# Designing a minibinder for a spore coat protein U/FanG domain-containing protein

Target sequence: MRFSASSYLLPLAALVLTPASGLAQVATTNFNVQITIQAACQINSAGNLDFGTNGVIGAPIDVTSQIVVQCTASTPFSLGLSAGAGSGATVANRLMTSAAGATISYSLYTTAAHSTVWGNTVGTDRQTGTGTGAPQNFTVFGRVPAQTTPAVGVYTDTVTATLNY

Starting binder sequence: QESKKTEKLRVQLFIQRPPGQSEEEFEELVERIIEYNGKNIEDEIAEFLKARGIDRKVKKVRQRVTSAKLEGDYAVVDIEYEIILE

Predicted starting complex, target first:
Amino acid sequence: MRFSASSYLLPLAALVLTPASGLAQVATTNFNVQITIQAACQINSAGNLDFGTNGVIGAPIDVTSQIVVQCTASTPFSLGLSAGAGSGATVANRLMTSAAGATISYSLYTTAAHSTVWGNTVGTDRQTGTGTGAPQNFTVFGRVPAQTTPAVGVYTDTVTATLNY
Amino acid sequence: QESKKTEKLRVQLFIQRPPGQSEEEFEELVERIIEYNGKNIEDEIAEFLKARGIDRKVKKVRQRVTSAKLEGDYAVVDIEYEIILE
């Protein structure tokens, strides 16, 4: 009887080096990503309106300034200008006032024609628009008409811009 | 569904500080302008509701200032008008 214990020793170095190529197991999942944009408007800027230094007001004095608004796309809005702080002022007859209480009449218009008063009455004399998402510019056309020139001094007024949306 | 009894009108005021006015005087001016806007909002509410196709009567209006920023030379005020419908 032949005992061949040495003949049954398999080399432990017979490693199967198979590359695990060509097969990929993929596990996937999802997560929610969200943003909500609500209708919004803002006044980015409103420039001062300065009629400068003048003497006798024998002819109209015209100057402009800019109001820049920005509203979300498709948001309707209206933009109004107050009558100002002058005593007894209206949008048809705005008043700049001196420290001594003297006044100068002026008007604010929607166009360079100086024919359409820019006021603050909804559906009547406000400017309207629809947001684009980008800045939108509105020019304020100011006029001091020819009038009796009051005492020397500085004449001021404060007009509030109102943006409704 | 937006058939509930409330709607919201949003207003932003931009107010430039008058030359030579103190900060305290300007704050008082801003407060007066906010109050004046609230007393004179009825026509704006009517137009707002009309534009939204709302044919319901206004029961009550509440004003709330949601932001007020004083930047030295100007103020920006955000106001919300809560419109309570019948």

All structures and outcomes described here were computed, and none was tested experimentally.

## Ala51Thr

Ala51, in the binder's second helix, made no lasting contact with the target. With Ala51Thr, the binder was predicted to bind more avidly, and this mutant became the incumbent, the best design so far. Threonine made no lasting contact either, so the interface did not explain the gain.

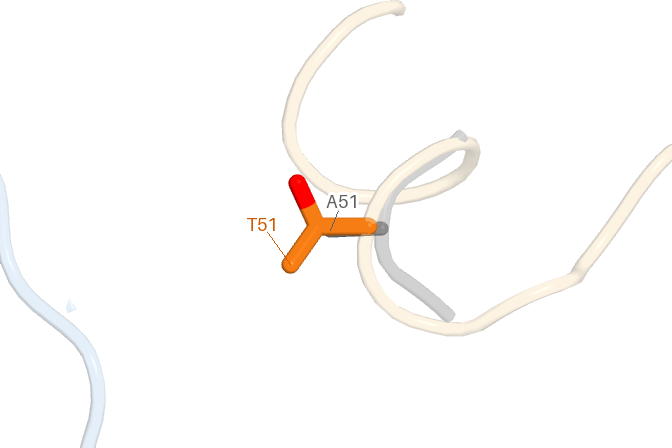
Ala51Thr, with the old side chain gray and the new one orange; target residues, blue in other close-ups, are too distant to be drawn. Only one of the repeated predictions is pictured each time, with dashes for its possible hydrogen bonds; some don't hold up in repeat predictions, and the text doesn't count them.

## Gln12Phe

Gln12, in the binder's first strand, lay against target Gln42, hydrogen-bonded to the backbone of target Ile43 and paired backbones with target Leu163. Swapped into the incumbent, Gln12Phe barely altered predicted binding and was not kept. The ring preserved the pairing and rested on Gln42 and Ile43, so nonpolar contact may have offset the lost hydrogen bond.

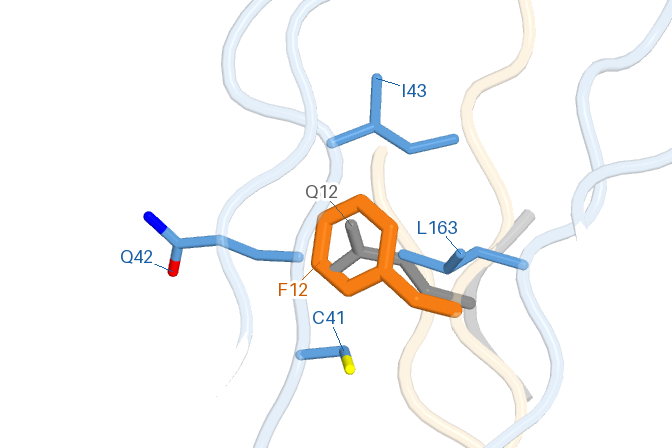
Gln12Phe beside target Cys41, Gln42, Ile43 and Leu163.

## Leu9Tyr, Phe14Tyr and Ile33Asn

In the binder's first strand, Leu9 grazed target Asn164 and Tyr165, while Phe14 lay on target Ile43 and Ala46 and paired backbones with target Ala161. Ile33, in the first helix, brushed target Thr160. Predicted binding by this mutant trailed that of the incumbent.

Tyr14 kept the old contacts, Tyr9 settled against Asn164 and Tyr165 with a hydrogen bond to the former, and Asn33 hydrogen-bonded to Thr160. Polar groups must shed water to enter an interface, a cost these bonds may not have repaid.

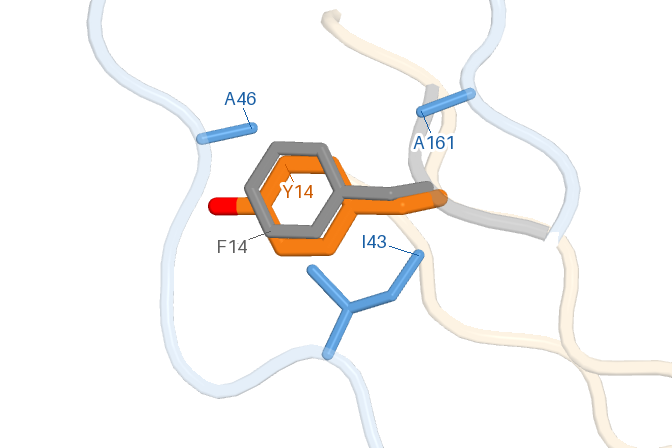
Phe14Tyr beside target Ile43, Ala46 and Ala161.

## Arg10Lys, Gln16Pro and Pro18Lys

The binder's Arg10 leaned on target Tyr165 and paired backbones with it. Further along the strand, Gln16 hydrogen-bonded to target Asn48 and the backbone of target Ala46, and in the following loop Pro18 skimmed target Thr158. Swapping in these changes gave a much stronger predicted binder, the new incumbent.

Lys10 preserved arginine's contacts, while Pro16 traded the hydrogen bonds for a seat against target Thr158 and Val159. Lys18 lightly touched target Thr156 and Thr158, and binder Pro19 lost contact with Thr156. Proline's rigid, nonpolar ring may have suited the end of the strand, but no change was tested alone.

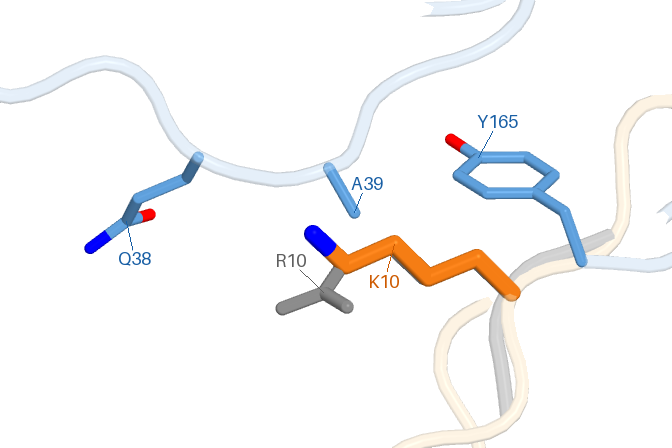
Arg10Lys beside target Gln38, Ala39 and Tyr165.

## Phe14Lys, Glu44Asp and Phe48Gly

The binder's Phe14 covered target Ile43 and Ala46. In the second helix, Glu44 touched target Val122, formed a salt bridge with target Arg126 and hydrogen-bonded to target Asn164, while Phe48 rested on target Tyr165. Per the model, these changes severely impaired recognition, and they were discarded.

No reliable bound arrangement emerged. Losing both aromatic rings was a plausible cause, since lysine brought charge to a nonpolar patch and glycine offered no side chain.

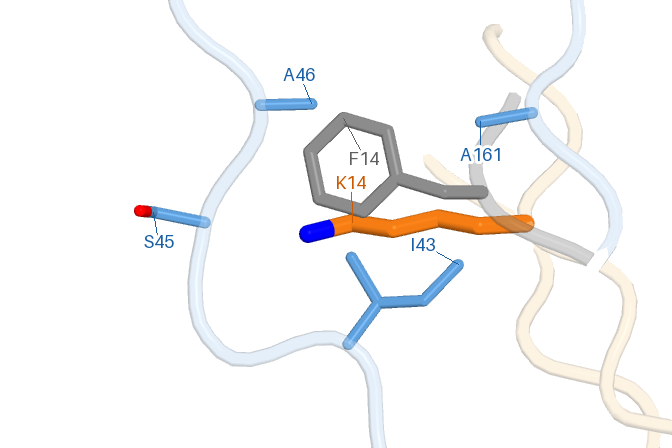
Phe14Lys with target Ile43, Ser45, Ala46 and Ala161.

## Ile33Ser, Glu44Tyr and Arg52Met

On the binder's helices, Ile33 brushed target Thr160, Glu44 engaged target Val122, Arg126 and Asn164, and Arg52 lay against target Pro76. With these changes, the binder was expected to bind far less avidly, so the incumbent stayed.

The model could not place the mutant with confidence. Tyrosine could not replace the negative charge facing Arg126, although the other changes may also have contributed.

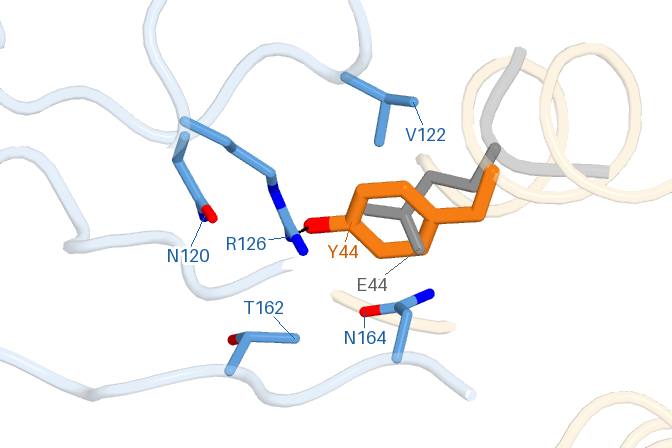
Glu44Tyr with target Asn120, Val122, Arg126, Thr162 and Asn164.

## Phe14Glu and Pro16Glu

Along the binder's strand, Phe14 sat on target Ile43 and Ala46, and Pro16 on target Thr158 and Val159. Swapped into the incumbent, the glutamates sharply impaired predicted binding and were dropped.

The docking was too uncertain to yield contacts. Carboxylates are costly to strip of water, and they probably suited these largely nonpolar sites poorly.

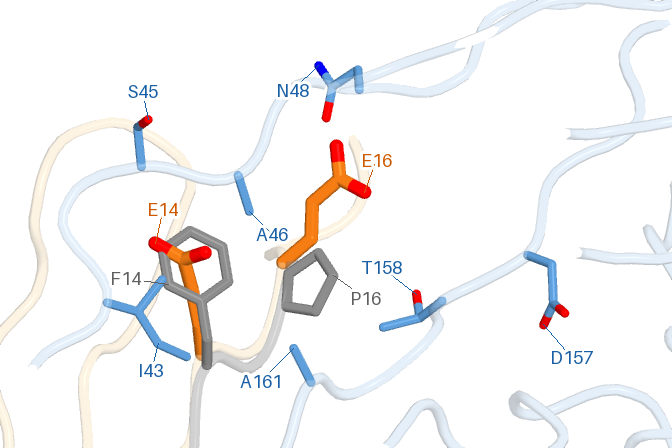
Phe14Glu and Pro16Glu with target Ile43, Ser45, Ala46, Asn48, Asp157, Thr158 and Ala161.

## Pro16Glu and Phe48Met

The binder's Pro16 met target Thr158 and Val159, and its Phe48 met target Tyr165. Computed binding by this mutant fell far behind that of the incumbent.

Again there was no trustworthy complex. Pro16Glu had now featured in two large losses, perhaps because it put negative charge near target Asp157. Here, however, exchanging a flat ring for flexible methionine could also have mattered.

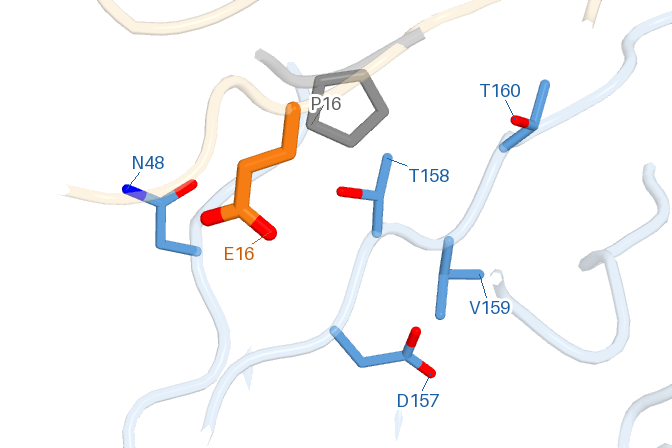
Pro16Glu with target Asn48, Asp157, Thr158, Val159 and Thr160.

## Lys18Tyr, Asp43Glu and Glu47Ile

The binder's loop residue Lys18 skimmed target Thr156 and Thr158. In the second helix, Asp43 grazed target Val122 and Glu47 pressed against it. Swapping in these changes left a weaker predicted binder, which was set aside.

Tyr18 lay on target Asp157 and Thr158, Ile47 still met Val122, and Glu43 had no persistent partner. These contacts did not explain the decline, though lysine's charge may have been useful near Asp157.

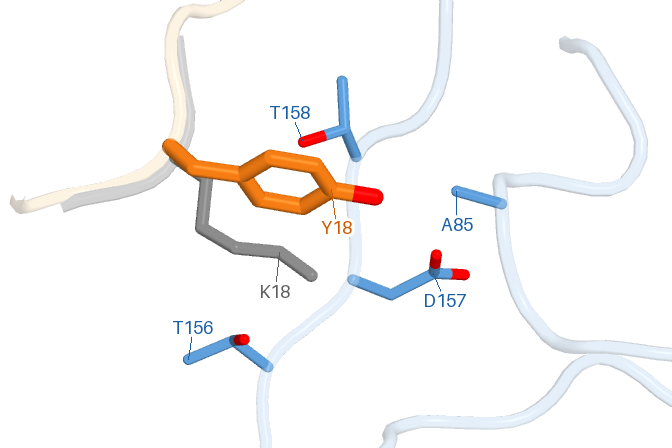
Lys18Tyr beside target Ala85, Thr156, Asp157 and Thr158.

## Leu9Tyr, Arg17Ser and Glu44Thr

The binder's Leu9 lightly touched target Asn164 and Tyr165, its loop residue Arg17 brushed target Thr158, and its Glu44 engaged target Val122, Arg126 and Asn164. Per the model, this mutant recognized the target much more poorly, and the incumbent stood.

Its position on the target was unresolved. As with Glu44Tyr, the acid facing Arg126 was gone, but Leu9Tyr had also appeared in an earlier setback, so the cause remained uncertain.

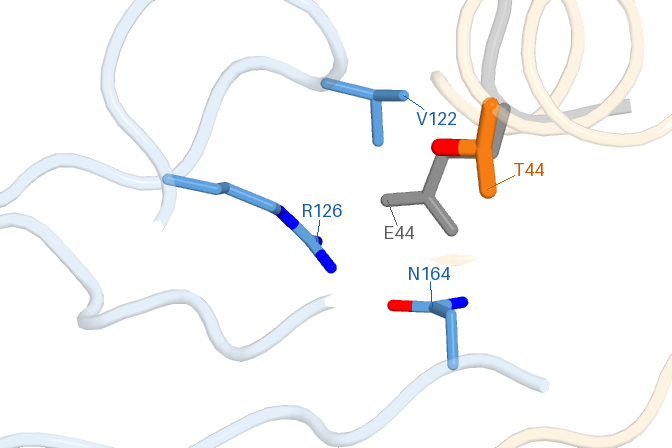
Glu44Thr with target Val122, Arg126 and Asn164.

## Leu29Tyr and Glu44Asp

Leu29, in the binder's first helix, had no regular target partner, whereas its Glu44 reached target Val122, Arg126 and Asn164. With both changes, the binder was predicted to bind more avidly, and it became the incumbent.

Tyr29 hydrogen-bonded to target Thr158, binder Pro19 regained target Thr156, and the shorter Asp44 retained all of glutamate's interactions. The tyrosine's reach may have helped, though it was not tested alone. Aspartate's tolerance here suggested that Phe14Lys or Phe48Gly lay behind the earlier loss involving Glu44Asp.

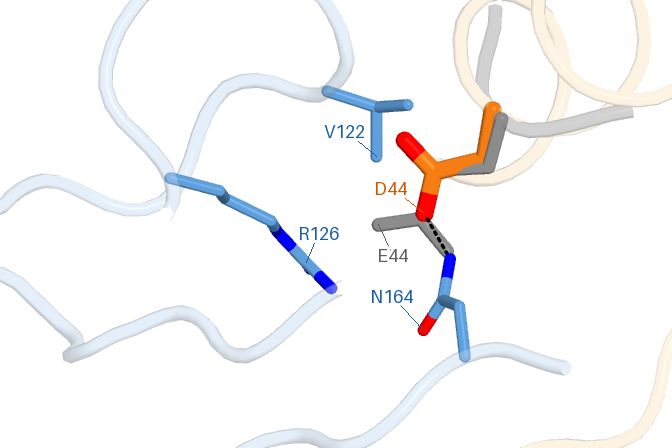
Glu44Asp beside target Val122, Arg126 and Asn164.

## Leu13Trp

Leu13, midway along the binder's interface strand, lay on target Thr160 and Thr162. Swapped into the incumbent, Leu13Trp greatly weakened predicted binding and was rejected.

Tryptophan touched both threonines and even added a hydrogen bond to Thr162, so the contacts alone did not account for the drop. Its bulk may have strained the fit between the paired strands.

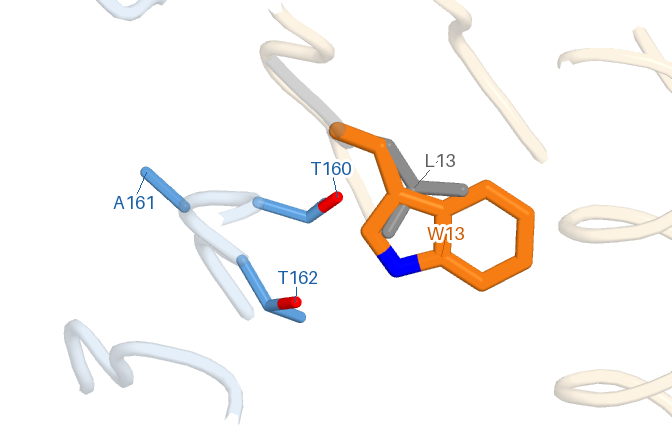
Leu13Trp beside target Thr160, Ala161 and Thr162.

## Pro19His

The binder's loop residue Pro19 rested on target Thr156. Predicted binding by the Pro19His mutant resembled that of the incumbent, which was retained. Histidine only grazed Thr156, suggesting that this peripheral contact contributed little.

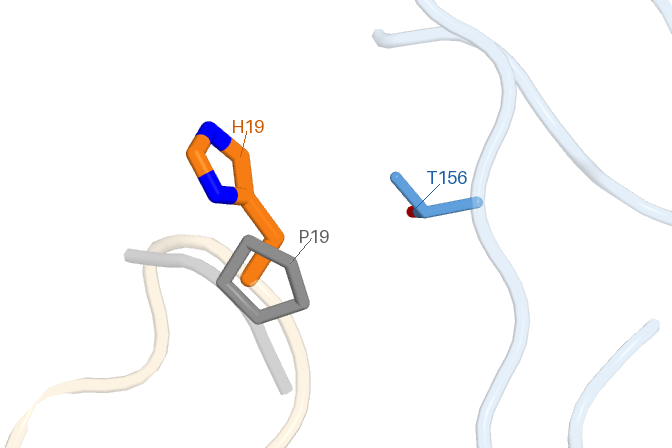
Pro19His beside target Thr156.

## Leu9Gly, Gln12Phe and Asp43Ala

The binder's Leu9 brushed target Asn164 and Tyr165, its Gln12 engaged target Gln42, Ile43 and Leu163, and its Asp43 by now had no stable contact. Swapping in these changes produced a stronger predicted binder, which took over as incumbent.

Phe12 kept the backbone pairing and spread across Gln42, Ile43 and Leu163. Gly9 skimmed Tyr165, and Ala43 stayed clear. Binder Val11 and Lys18 settled against target Asn164 and Thr156, respectively, and Pro16 gained a backbone hydrogen bond to target Thr158. Meanwhile, binder Leu13 left target Thr160, Tyr29 lost its hydrogen bond, and Asp44 lost its salt bridge.

Gln12Phe alone had been neutral earlier, so the gain may have depended on its companions or on intervening changes.

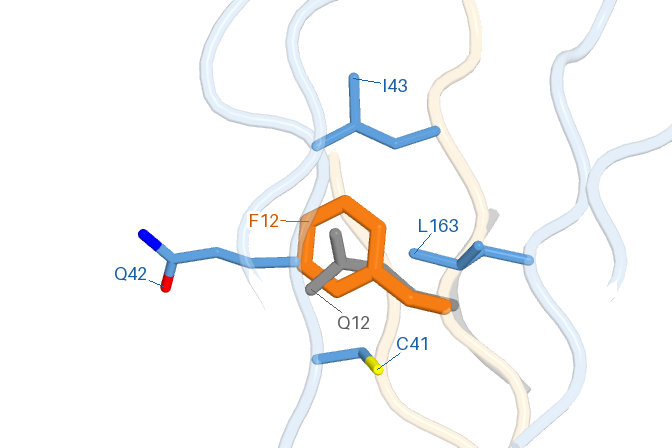
Gln12Phe beside target Cys41, Gln42, Ile43 and Leu163.

## Asn37Gln, Phe48Trp and Asp55Asn

The binder's Asn37, in the first helix, and Asp55, in a loop, had no lasting target contacts. Its Phe48 now nestled among target Phe77, Ser78, Asn164 and Tyr165. Per the model, these changes left recognition about the same, and they were not adopted.

Trp48 left Phe77 and Ser78 but touched Asn164 and hydrogen-bonded to the backbone of Tyr165. Gln37 grazed target Thr162, and Asn55 stayed clear. Binder Asp44 regained its hydrogen bond to Asn164, while Val11 and Lys18 lost contacts, so gains and losses may have balanced.

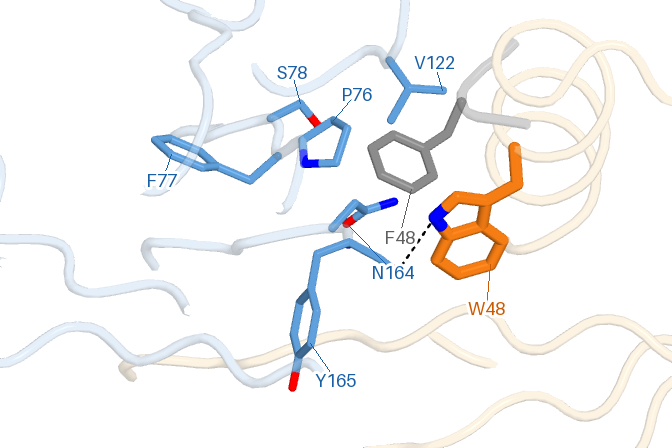
Phe48Trp beside target Pro76, Phe77, Ser78, Val122, Asn164 and Tyr165.

## Phe48Trp

This mutant changed only the binder's Phe48, seated among target Phe77, Ser78, Asn164 and Tyr165. With Phe48Trp, the binder was predicted to bind less avidly, and the change was dropped.

Tryptophan retained only Tyr165, while binder Lys18 lost target Asp157 and binder Tyr29 lost target Ala85. The larger ring probably fitted this site less well, a cost that the previous mutant's other changes may have masked.

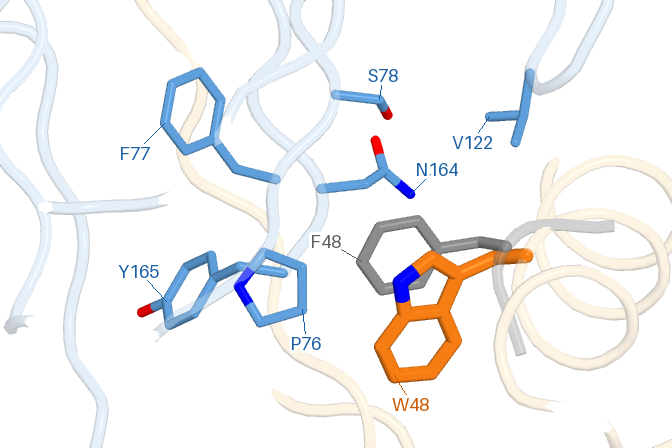
Phe48Trp alone, beside target Pro76, Phe77, Ser78, Val122, Asn164 and Tyr165.

## The final design and the target's preferences

The best design carried Leu9Gly, Arg10Lys, Gln12Phe, Gln16Pro, Pro18Lys, Leu29Tyr, Asp43Ala, Glu44Asp and Ala51Thr. It had a confidently modelled interface and was predicted to bind far better than the starting design.

Final binder sequence: QESKKTEKGKVFLFIPRKPGQSEEEFEEYVERIIEYNGKNIEADIAEFLKTRGIDRKVKKVRQRVTSAKLEGDYAVVDIEYEIILE

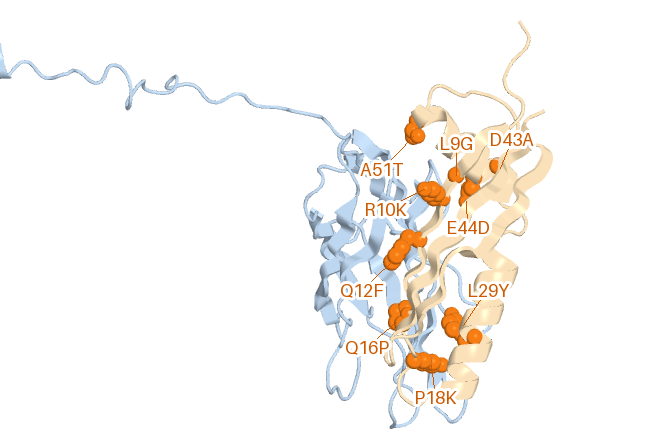
The final complex, with the target pale blue, the binder pale orange and side chains that differ from the start shown as orange spheres.

The predictions favored a binder strand whose positions 10, 12 and 14 paired backbones with target Tyr165, Leu163 and Ala161. On that strand, they favored phenylalanine at 14 over target Ile43 and Ala46, a modest nonpolar side chain such as leucine at 13 against target Thr162, and proline at 16 against target Val159. Position 12 accepted glutamine or phenylalanine.

From the binder's helices, the preferred designs offered phenylalanine at 48 beside target Phe77 and Tyr165, tyrosine at 29 near target Thr158, and an acid at 44 beside target Val122, although its salt bridge proved dispensable.

The predictions argued against tryptophan at binder position 13 and, less strongly, at 48. On the weaker evidence of combined changes, they also disfavored charge at 14, glutamate at 16 and removal of the acid at 44.